# A nanobody against an LprI-like domain from Geminocystis

The surface covered by this nanobody was a largely helical face of the lysozyme inhibitor LprI-like N-terminal domain-containing protein from Geminocystis, where hydrophobic side chains lay among charged and polar ones. All structures here were modelled, and every gain, loss or lack of effect is a computed estimate rather than a measurement.

Target sequence: MKMKESEAIEILNNRLKEVINKINLSLDLEGQNLLKKSQLTWIDYAQAKCELMADKFRGGTHQGLAYGYCFIEEQVNRIKELIAIENDHNNL

Starting nanobody: QVQLVESGGGLVQAEGSLRLSCLVSGDTDFGFQVGWYRQAPGKQREFVARIVLGDITDYADSVRGRFTISKDNSKKTLYLQMGSLQPEDTAVYYCRLLGRRSYWGQGTQVTVSS

Modelled complex:
């Protein structure tokens, strides 16, 4: 049986938190504020995108599932982006 | 199936404090984004504070430094500690859970007298 979407989202949220915490350790206060702004903007984008992607199932039982799948992909992509940012900052 | 119930509102004098609570019940993805909004009579609902990813907090400029948002995942409860209250903070306060769907509570009235 495949893992439930809610379990996957929770695991990926925890991974995001770990990556963000690691990057913050290498940043000064201004850099930490920029990362915070980036994360707030990303979550608003991801939420809006996944609402749009799920809208073709509006009112149906698949709307929540489509949203969840979309959001999992966004979390995975964001983790990759943050790791790339971390690596770039460390390779001056 | 998801319900949000706000409590803790009431009448308070200026410079006073209140603590709002929002109990989340039902099958939920409580960890995406949770927050507080408010609506004064005749005005649009406005953002007050939110927690995203469980730890990142965000505040409207009008409340930064006076209000503190927090949550207790084990109790499925969101809190808003409001300090240094002013008459301009008078509004119905709503909690919001934003995940696979958007959920709103019914609101709790906060009235700040001068």
């Amino acid at each position: 049986m495949k893992m439930k979407e809610s379990e996957a989202i929770e695991i990926l949220n925890n991974r995001l938190k770990e990556v963000i915490n690691k990057i913050n350790l290498s940043l000064d206060l201004e850099g930490q504020n920029l990362l915070k702004k980036s994360q707030l903007t990303w979550i608003d984008y991801a939420q809006a995108k996944c609402e749009l992607m799920a809208d073709k199932f509006r009112g149906g039982t698949h709307q929540g599932l489509a949203y969840g799948y979309c959001f999992i992909e966004e979390q995975v992509n964001r983790i990759k982006e943050l790791i790339a940012i971390e690596n770039d900052h460390n390779n001056l | 199936q998801v319900q949000l119930v706000e409590s803790g509102g009431g009448l308070v004098q200026a410079e006073g404090s209140l603590r709002l609570s929002c109990l989340v019940s039902g099958d939920t993805d409580f960890g995406f984004q949770v927050g507080w909004y408010r609506q004064a009579p005749g005005k649009q609902r406005e953002f007050v504070a939110r927690i995203v990813l469980g730890d990142i907090t965000d505040y409207a400029d009008s409340v930064r430094g006076r209000f503190t948002i927090s949550k207790d995942n084990s109790k499925k409860t969101l809190y808003l500690q409001m300090g240094s209250l002013q008459p301009e903070d008078t509004a119905v306060y709503y909690c919001r859970l934003l995940g696979r769907r958007s959920y709103w509570g019914q609101g709790t009235q906060v009235t700040v007298s001068s």

Numbering runs sequentially along each chain and follows no antibody scheme. In the starting model, the binder's CDR1 loop placed Phe32 against target Ile9, Tyr67 and Phe71. CDR2 covered target Lys36, Gln39, Leu40 and Ile43 and formed salt bridges to Lys17 and Asp44, while CDR3 reached Glu5, Gln47, Gly64 and Tyr67.

Each candidate was made from the baseline, the best design up to that point, and compared with it. All changes were in the binder.

## Candidate 1: F32L, V52L, L98A

With one change in each loop, this candidate was predicted to bind much more weakly. In the baseline, binder Phe32 lay against target Ile9, Tyr67 and Phe71, Val52 against Leu40 and Ile43, and Leu98 against Gln47. Reshaping these hydrophobic contacts together may have spoiled the fit, but no reliable complex emerged to show how.

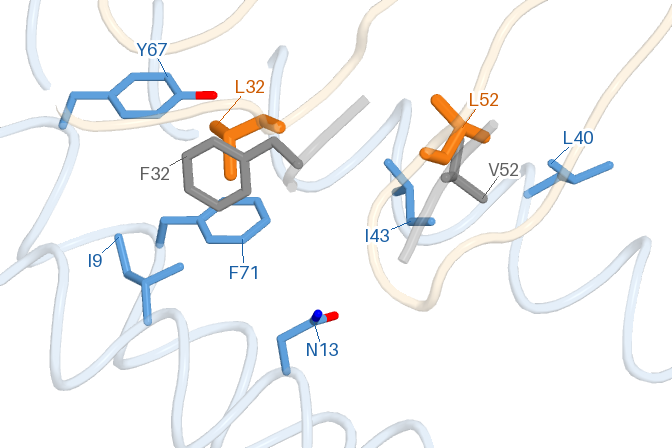
F32L and V52L with target Ile9, Leu40, Ile43, Tyr67 and Phe71, showing old side chains in gray, new ones in orange and target residues in blue. The close-ups each come from a single predicted structure, whose polar contacts are dashed; the text follows the consensus of the predictions, so the two can differ.

## Candidate 2: F32N, R50G, T57H

Predicted affinity fell sharply, and the binder's placement became uncertain. Besides replacing the ring at position 32, the changes removed CDR2's Arg50, which had paired with target Asp44, and Thr57, whose backbone had hydrogen-bonded to target Lys36. Glycine cannot form a salt bridge, though its share of the loss could not be separated.

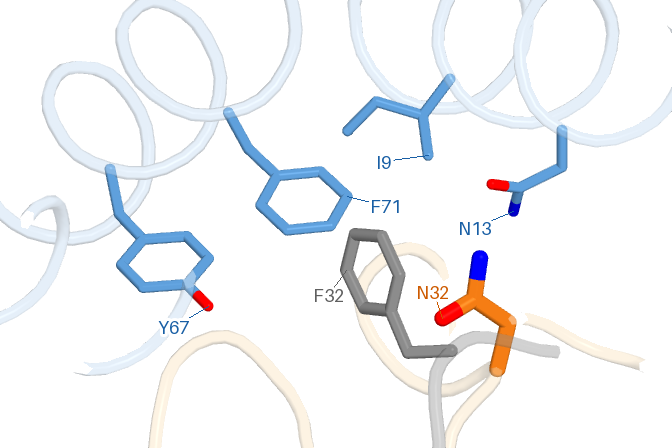
F32N, with the variant laid onto the earlier design's pose, beside target Ile9, Asn13, Tyr67 and Phe71.

## Candidate 3: D58R, R100F

This pair gave a large predicted loss. Binder Asp58 in CDR2 had rested on target Leu40, and Arg100 in CDR3 had paired with Glu5 while lying along Gly64 and Tyr67. One change reversed a charge and the other removed one, leaving no dependable model of the new contacts.

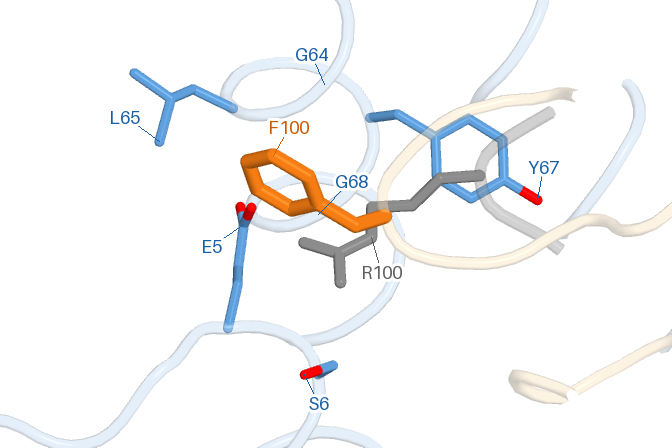
R100F with target Glu5, Gly64, Leu65 and Tyr67.

## Candidate 4: F32W, I56L, L98R

This combination was predicted to bind more tightly. Binder Trp32 met the same target residues as phenylalanine had, and Leu56 in CDR2 kept isoleucine's contacts with Lys36, Gln39 and Leu40. Arg98 still lay against target Gln47, but added a backbone hydrogen bond to it and a salt bridge to Glu51. These polar contacts may have helped, as may the larger ring. All three changes entered the baseline.

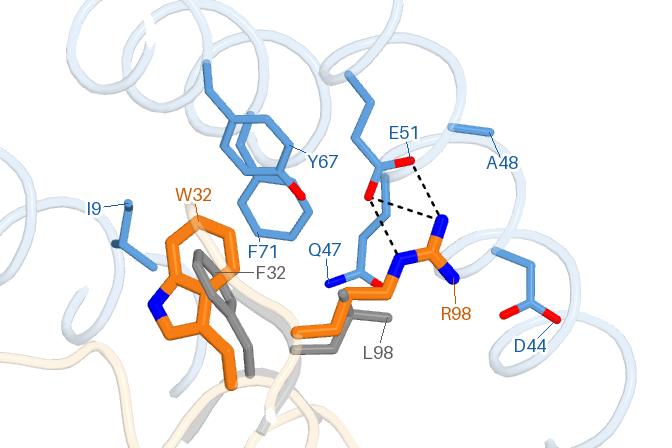
F32W and L98R with target Ile9, Gln47, Glu51, Tyr67 and Phe71.

## Candidate 5: D29S, W32N, L56V

Predicted affinity rose. In CDR1, Asp29 had made no lasting contact, whereas Ser29 settled against target Ser6 and Glu10, perhaps because an uncharged residue more easily approaches a glutamate. Binder Asn32 gave up target Ile9, kept Phe71 and hydrogen-bonded to Tyr67.

The smaller Val56 retained its predecessor's partners. Nearby, binder Val52 gained packing on target Leu40, and Leu53 gained contact with Gln75 and a backbone hydrogen bond to Gln39, suggesting that CDR2 sat more snugly. This candidate became the baseline.

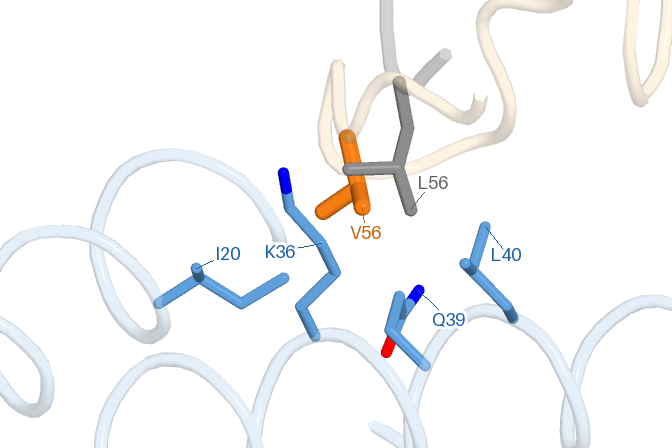
L56V with target Ile20, Lys36, Gln39 and Leu40.

## Candidate 6: N32F, R100D

These changes decreased predicted affinity. Binder Phe32 recovered target Ile9 but could not hydrogen-bond to Tyr67. Asp100 stayed against target Gly64 and Tyr67 and bonded through its backbone to Gln63, yet lost the salt bridge to Glu5. Elsewhere, binder Asp55 lost a hydrogen bond to target Asn13, and binder Arg64 came near the like-charged target Lys36. The new contacts apparently did not compensate.

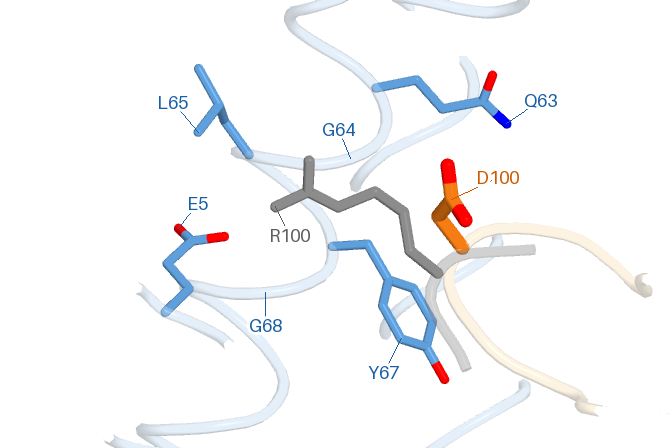
R100D with target Glu5, Gln63, Gly64 and Tyr67.

## Candidate 7: N32D, G54E

The outcome was a large predicted loss. Binder Asp32 kept target Phe71 but hydrogen-bonded to Asn13 instead of Tyr67. In CDR2, Gly54 had bonded to Asn13 through its backbone, whereas Glu54 only grazed Lys17. Neighboring Leu53 lost its hold on target Asn13, Gln39 and Ile43. A side chain at position 54 may have displaced the loop, although the new charge at 32 could also have contributed.

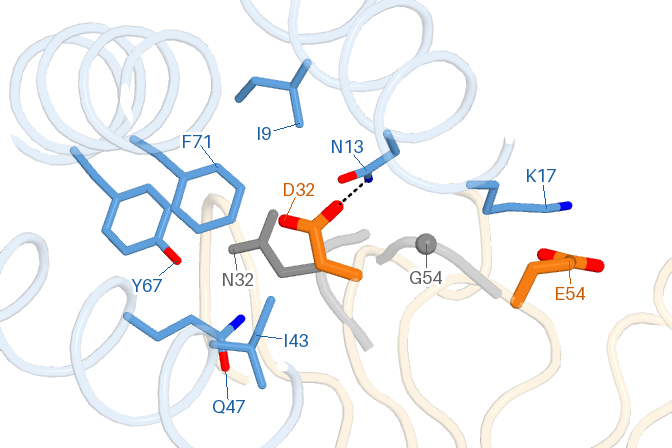
N32D and G54E with target Asn13, Lys17, Tyr67 and Phe71.

## Candidate 8: R50H, D58Y, R100K

This candidate was predicted to bind far more weakly, and could not be placed reliably. Histidine is shorter than binder Arg50 and usually neutral, making it a poor substitute opposite target Asp44. Lysine kept the charge of Arg100 but lacked its flat guanidinium group, while tyrosine added bulk where Asp58 had met target Leu40. Any of these could have mattered.

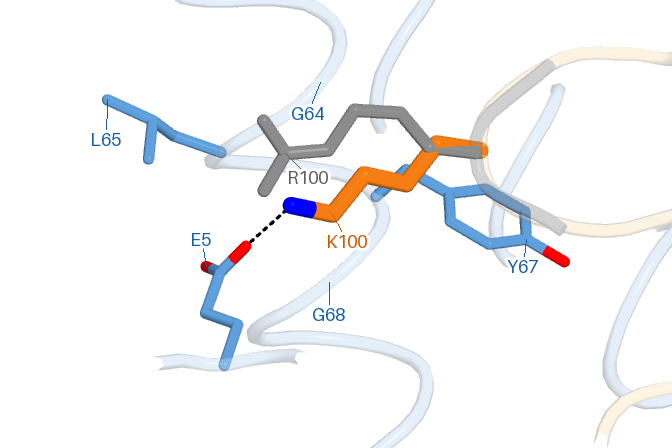
R100K with target Glu5, Gly64, Leu65 and Tyr67.

## Candidate 9: S29N, V52F

Predicted affinity fell steeply. Both changes enlarged binder residues already touching the target: Ser29 at Ser6 and Glu10, and Val52 at Leu40 and Ile43. Crowding by the phenylalanine ring was plausible, but there was no trustworthy complex in which to check it.

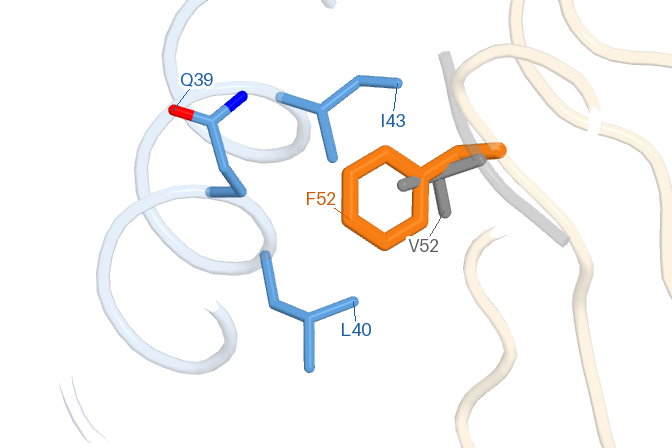
V52F with target Gln39, Leu40 and Ile43.

## Candidate 10: S29D, N32F, R100D

Together these produced a large predicted loss. As in candidate 6, the binder gave up its hydrogen bond to target Tyr67 and its salt bridge to Glu5. In addition, Asp29 merely brushed target Ser6 and Ile9, where serine had rested on Ser6 and Glu10. Only S29D distinguished the two candidates, and this one fared worse, consistent with an acid being unwelcome near Glu10.

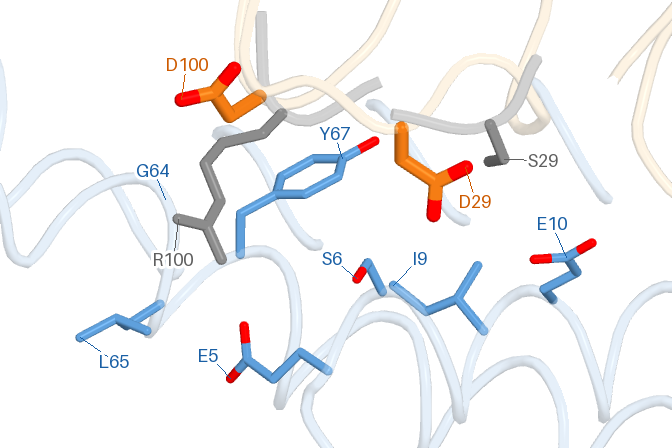
R100D and S29D with target Glu5, Ser6, Ile9, Glu10 and Tyr67.

## Candidate 11: V34I, R98Q

Predicted affinity increased. Neither valine nor isoleucine at CDR1 position 34 made lasting contact with the target. Binder Gln98 kept arginine's packing on target Gln47 but lost its salt bridge to Glu51, so the contacts did not explain the gain. They did show that this salt bridge was dispensable here. Both changes were carried into the baseline.

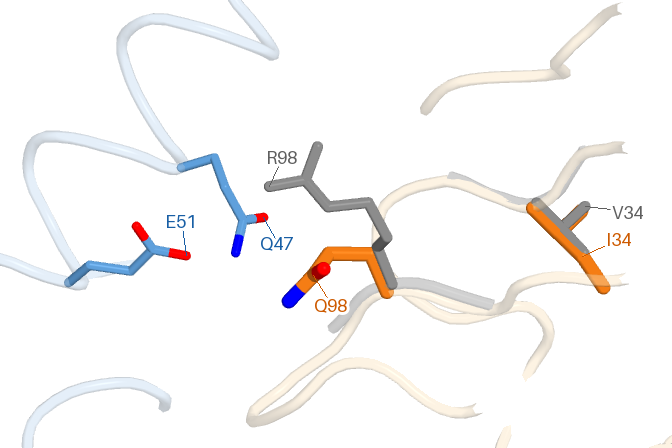
R98Q and V34I with target Gln47 and Glu51.

## Candidate 12: T28L, G54M, D58Y

Much weaker binding was predicted, with no settled arrangement of the partners. In the baseline, CDR1's Thr28 had only skimmed target Ser6, Gly54 had bonded to Asn13, and Asp58 had touched Leu40. All three replacements were bulkier. As in candidate 7, the loss of glycine may have disturbed CDR2, though it was not tested alone.

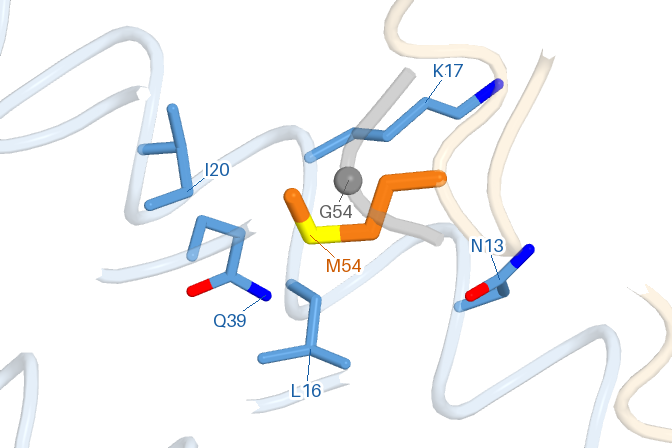
G54M with target Asn13, Leu16, Lys17 and Ile20.

## Candidate 13: S29Y, R50Y, G99S

This set lowered predicted affinity. Binder Tyr29 lay against target Ser6 and Ile9, and Ser99 in CDR3 made a backbone hydrogen bond to Tyr67, where the old residues had made only glancing contact. However, Tyr50 rested on target Leu40 in place of arginine's pairing with Asp44. Salt bridges from binder Asp27 to target Lys4 and from Arg100 to Glu5 also disappeared. A new one from Asp58 to target Lys36 was apparently not enough to offset them.

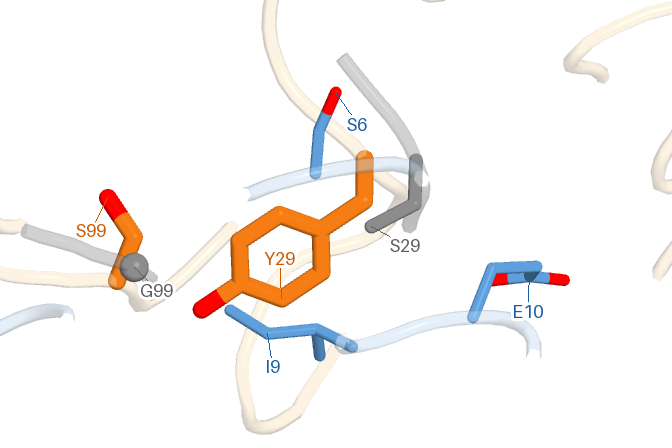
S29Y and G99S with target Ser6, Ile9 and Glu10.

## Candidate 14: F30L, R50S, L53Y

A large predicted loss followed, and the complex could not be modelled with confidence. CDR1's Phe30 had made no persistent target contact. Binder Leu53, by contrast, had nestled among target Asn13, Trp42, Ile43, Phe71 and Gln75, a space that tyrosine may have overfilled. Serine at 50 also removed the charge facing target Asp44.

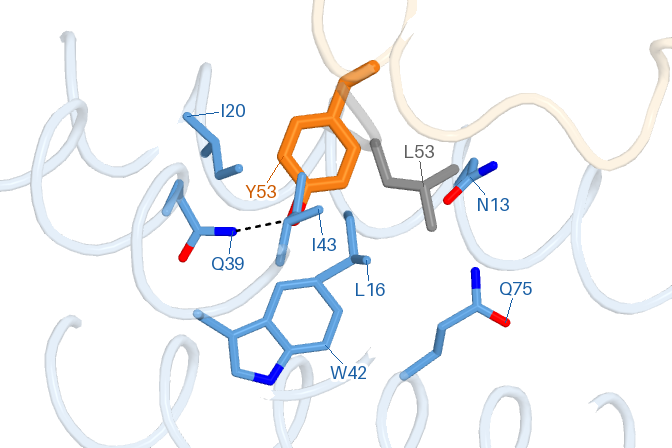
L53Y with target Asn13, Gln39, Trp42, Ile43 and Gln75.

## Candidate 15: R50A, R100F

Replacing both arginines made predicted affinity fall sharply. Binder Ala50 no longer reached target Asp44 or held any other partner. Phe100 lay against target Gln63, Gly64 and Tyr67, but lost arginine's salt bridge to Glu5, its contact with Leu65 and its hydrogen bond to the Gly64 backbone. Aromatic packing seemed a poor exchange for charge pairing, even with a new backbone bond from binder Gly99 to target Gln47.

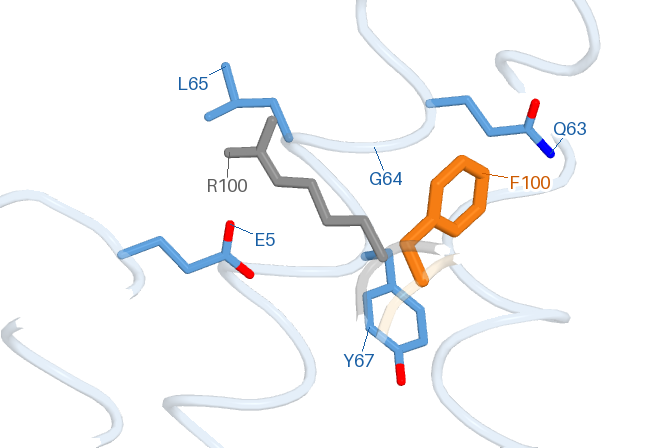
R100F with target Glu5, Gln63, Gly64, Leu65 and Tyr67.

## Candidate 16: V56I, Q98L

Restoring these two starting residues was predicted to weaken binding. Binder Ile56 added target Ile20 to valine's partners, and Leu98 met Gln47 as glutamine had. The salt bridge from binder Asp27 to target Lys4 was lost. The local contacts offered little explanation, but extra hydrophobic surface brought no predicted advantage.

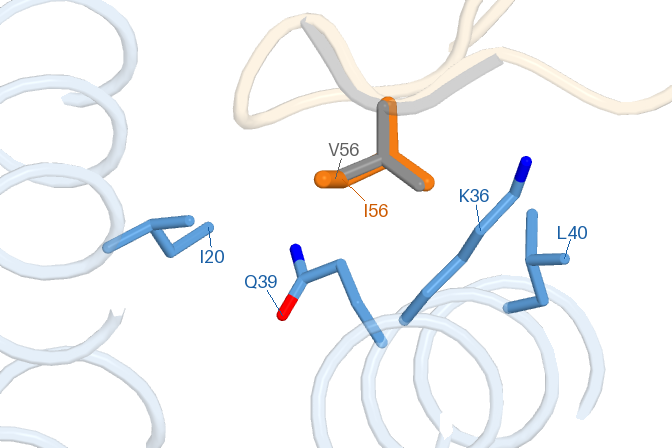
V56I with target Ile20, Lys36, Gln39 and Leu40.

## Candidate 17: G31Y, V52F, D55Y

With these aromatic replacements, predicted affinity decreased greatly and no reliable pose remained. CDR1's Gly31 had just grazed target Ile9, and Val52 had fitted against Leu40 and Ile43. CDR2's Asp55 had hydrogen-bonded to target Asn13 and paired with Lys17. Crowding, the missing negative charge or both could have been responsible.

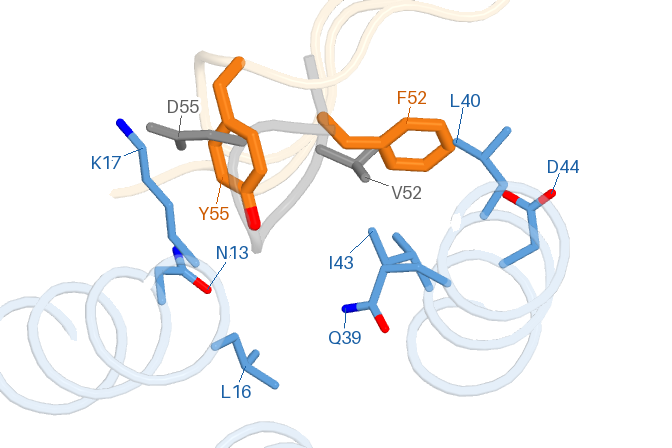
V52F and D55Y with target Asn13, Lys17, Leu40 and Ile43.

## Candidate 18: Q33R, R100Y

This candidate was predicted to bind more weakly. In CDR1, Gln33 had scarcely reached target Ile43 and Asp44, whereas Arg33 paired with Asp44 and hydrogen-bonded to Gln47. Binder Tyr100 bonded to target Gln63 and lay along Gly64 and Tyr67, but gave up Glu5 and the bond to the Gly64 backbone. Binder Gln98 also lost target Gln47. The new contacts apparently fell short of replacing the old.

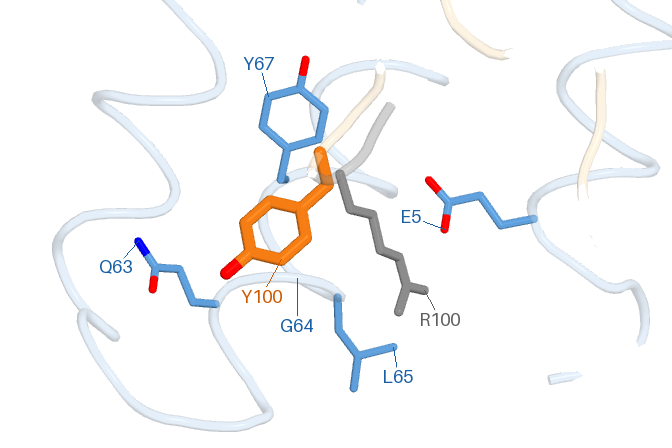
R100Y with target Glu5, Gln63, Gly64 and Tyr67.

## The resulting design

Candidate 11 was the best overall, with a confidently modelled interface and a large predicted gain over the start. Its net changes were D29S, F32N, V34I, I56V and L98Q.

Final nanobody: QVQLVESGGGLVQAEGSLRLSCLVSGDTSFGNQIGWYRQAPGKQREFVARIVLGDVTDYADSVRGRFTISKDNSKKTLYLQMGSLQPEDTAVYYCRLQGRRSYWGQGTQVTVSS

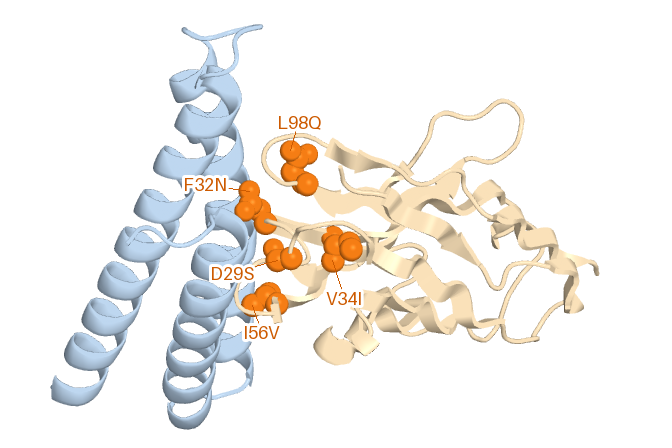
The whole final complex, with the target in pale blue, the binder in pale orange and side chains that differ from the start as orange spheres.

## What the target wants from a binder

The predictions favored a compact, aliphatic CDR2 surface: binder Val52 on target Leu40 and Ile43, Leu53 among Trp42, Ile43 and Phe71, and Val56 on Lys36, Gln39 and Leu40. Gly54 let the binder's backbone meet target Asn13, and Asp58 rested on Leu40.

Around this core they favored complementary charges, pairing binder Arg50 with target Asp44, Arg100 with Glu5, Asp55 with Lys17 and Asp27 with Lys4. Neutral polar residues suited other positions, with binder Ser29 near target Glu10, Asn32 bonding to Tyr67 and Gln98 against Gln47.

The models argued against replacing Arg50 or Arg100, adding bulk at binder positions 52 to 55 or 58, and placing an acid at 29. Because changes always came in groups, most of these preferences are inferences from combinations. Added contacts alone did not ensure a predicted gain, and the favored designs kept the close CDR2 fit together with the salt bridges to target Asp44 and Glu5.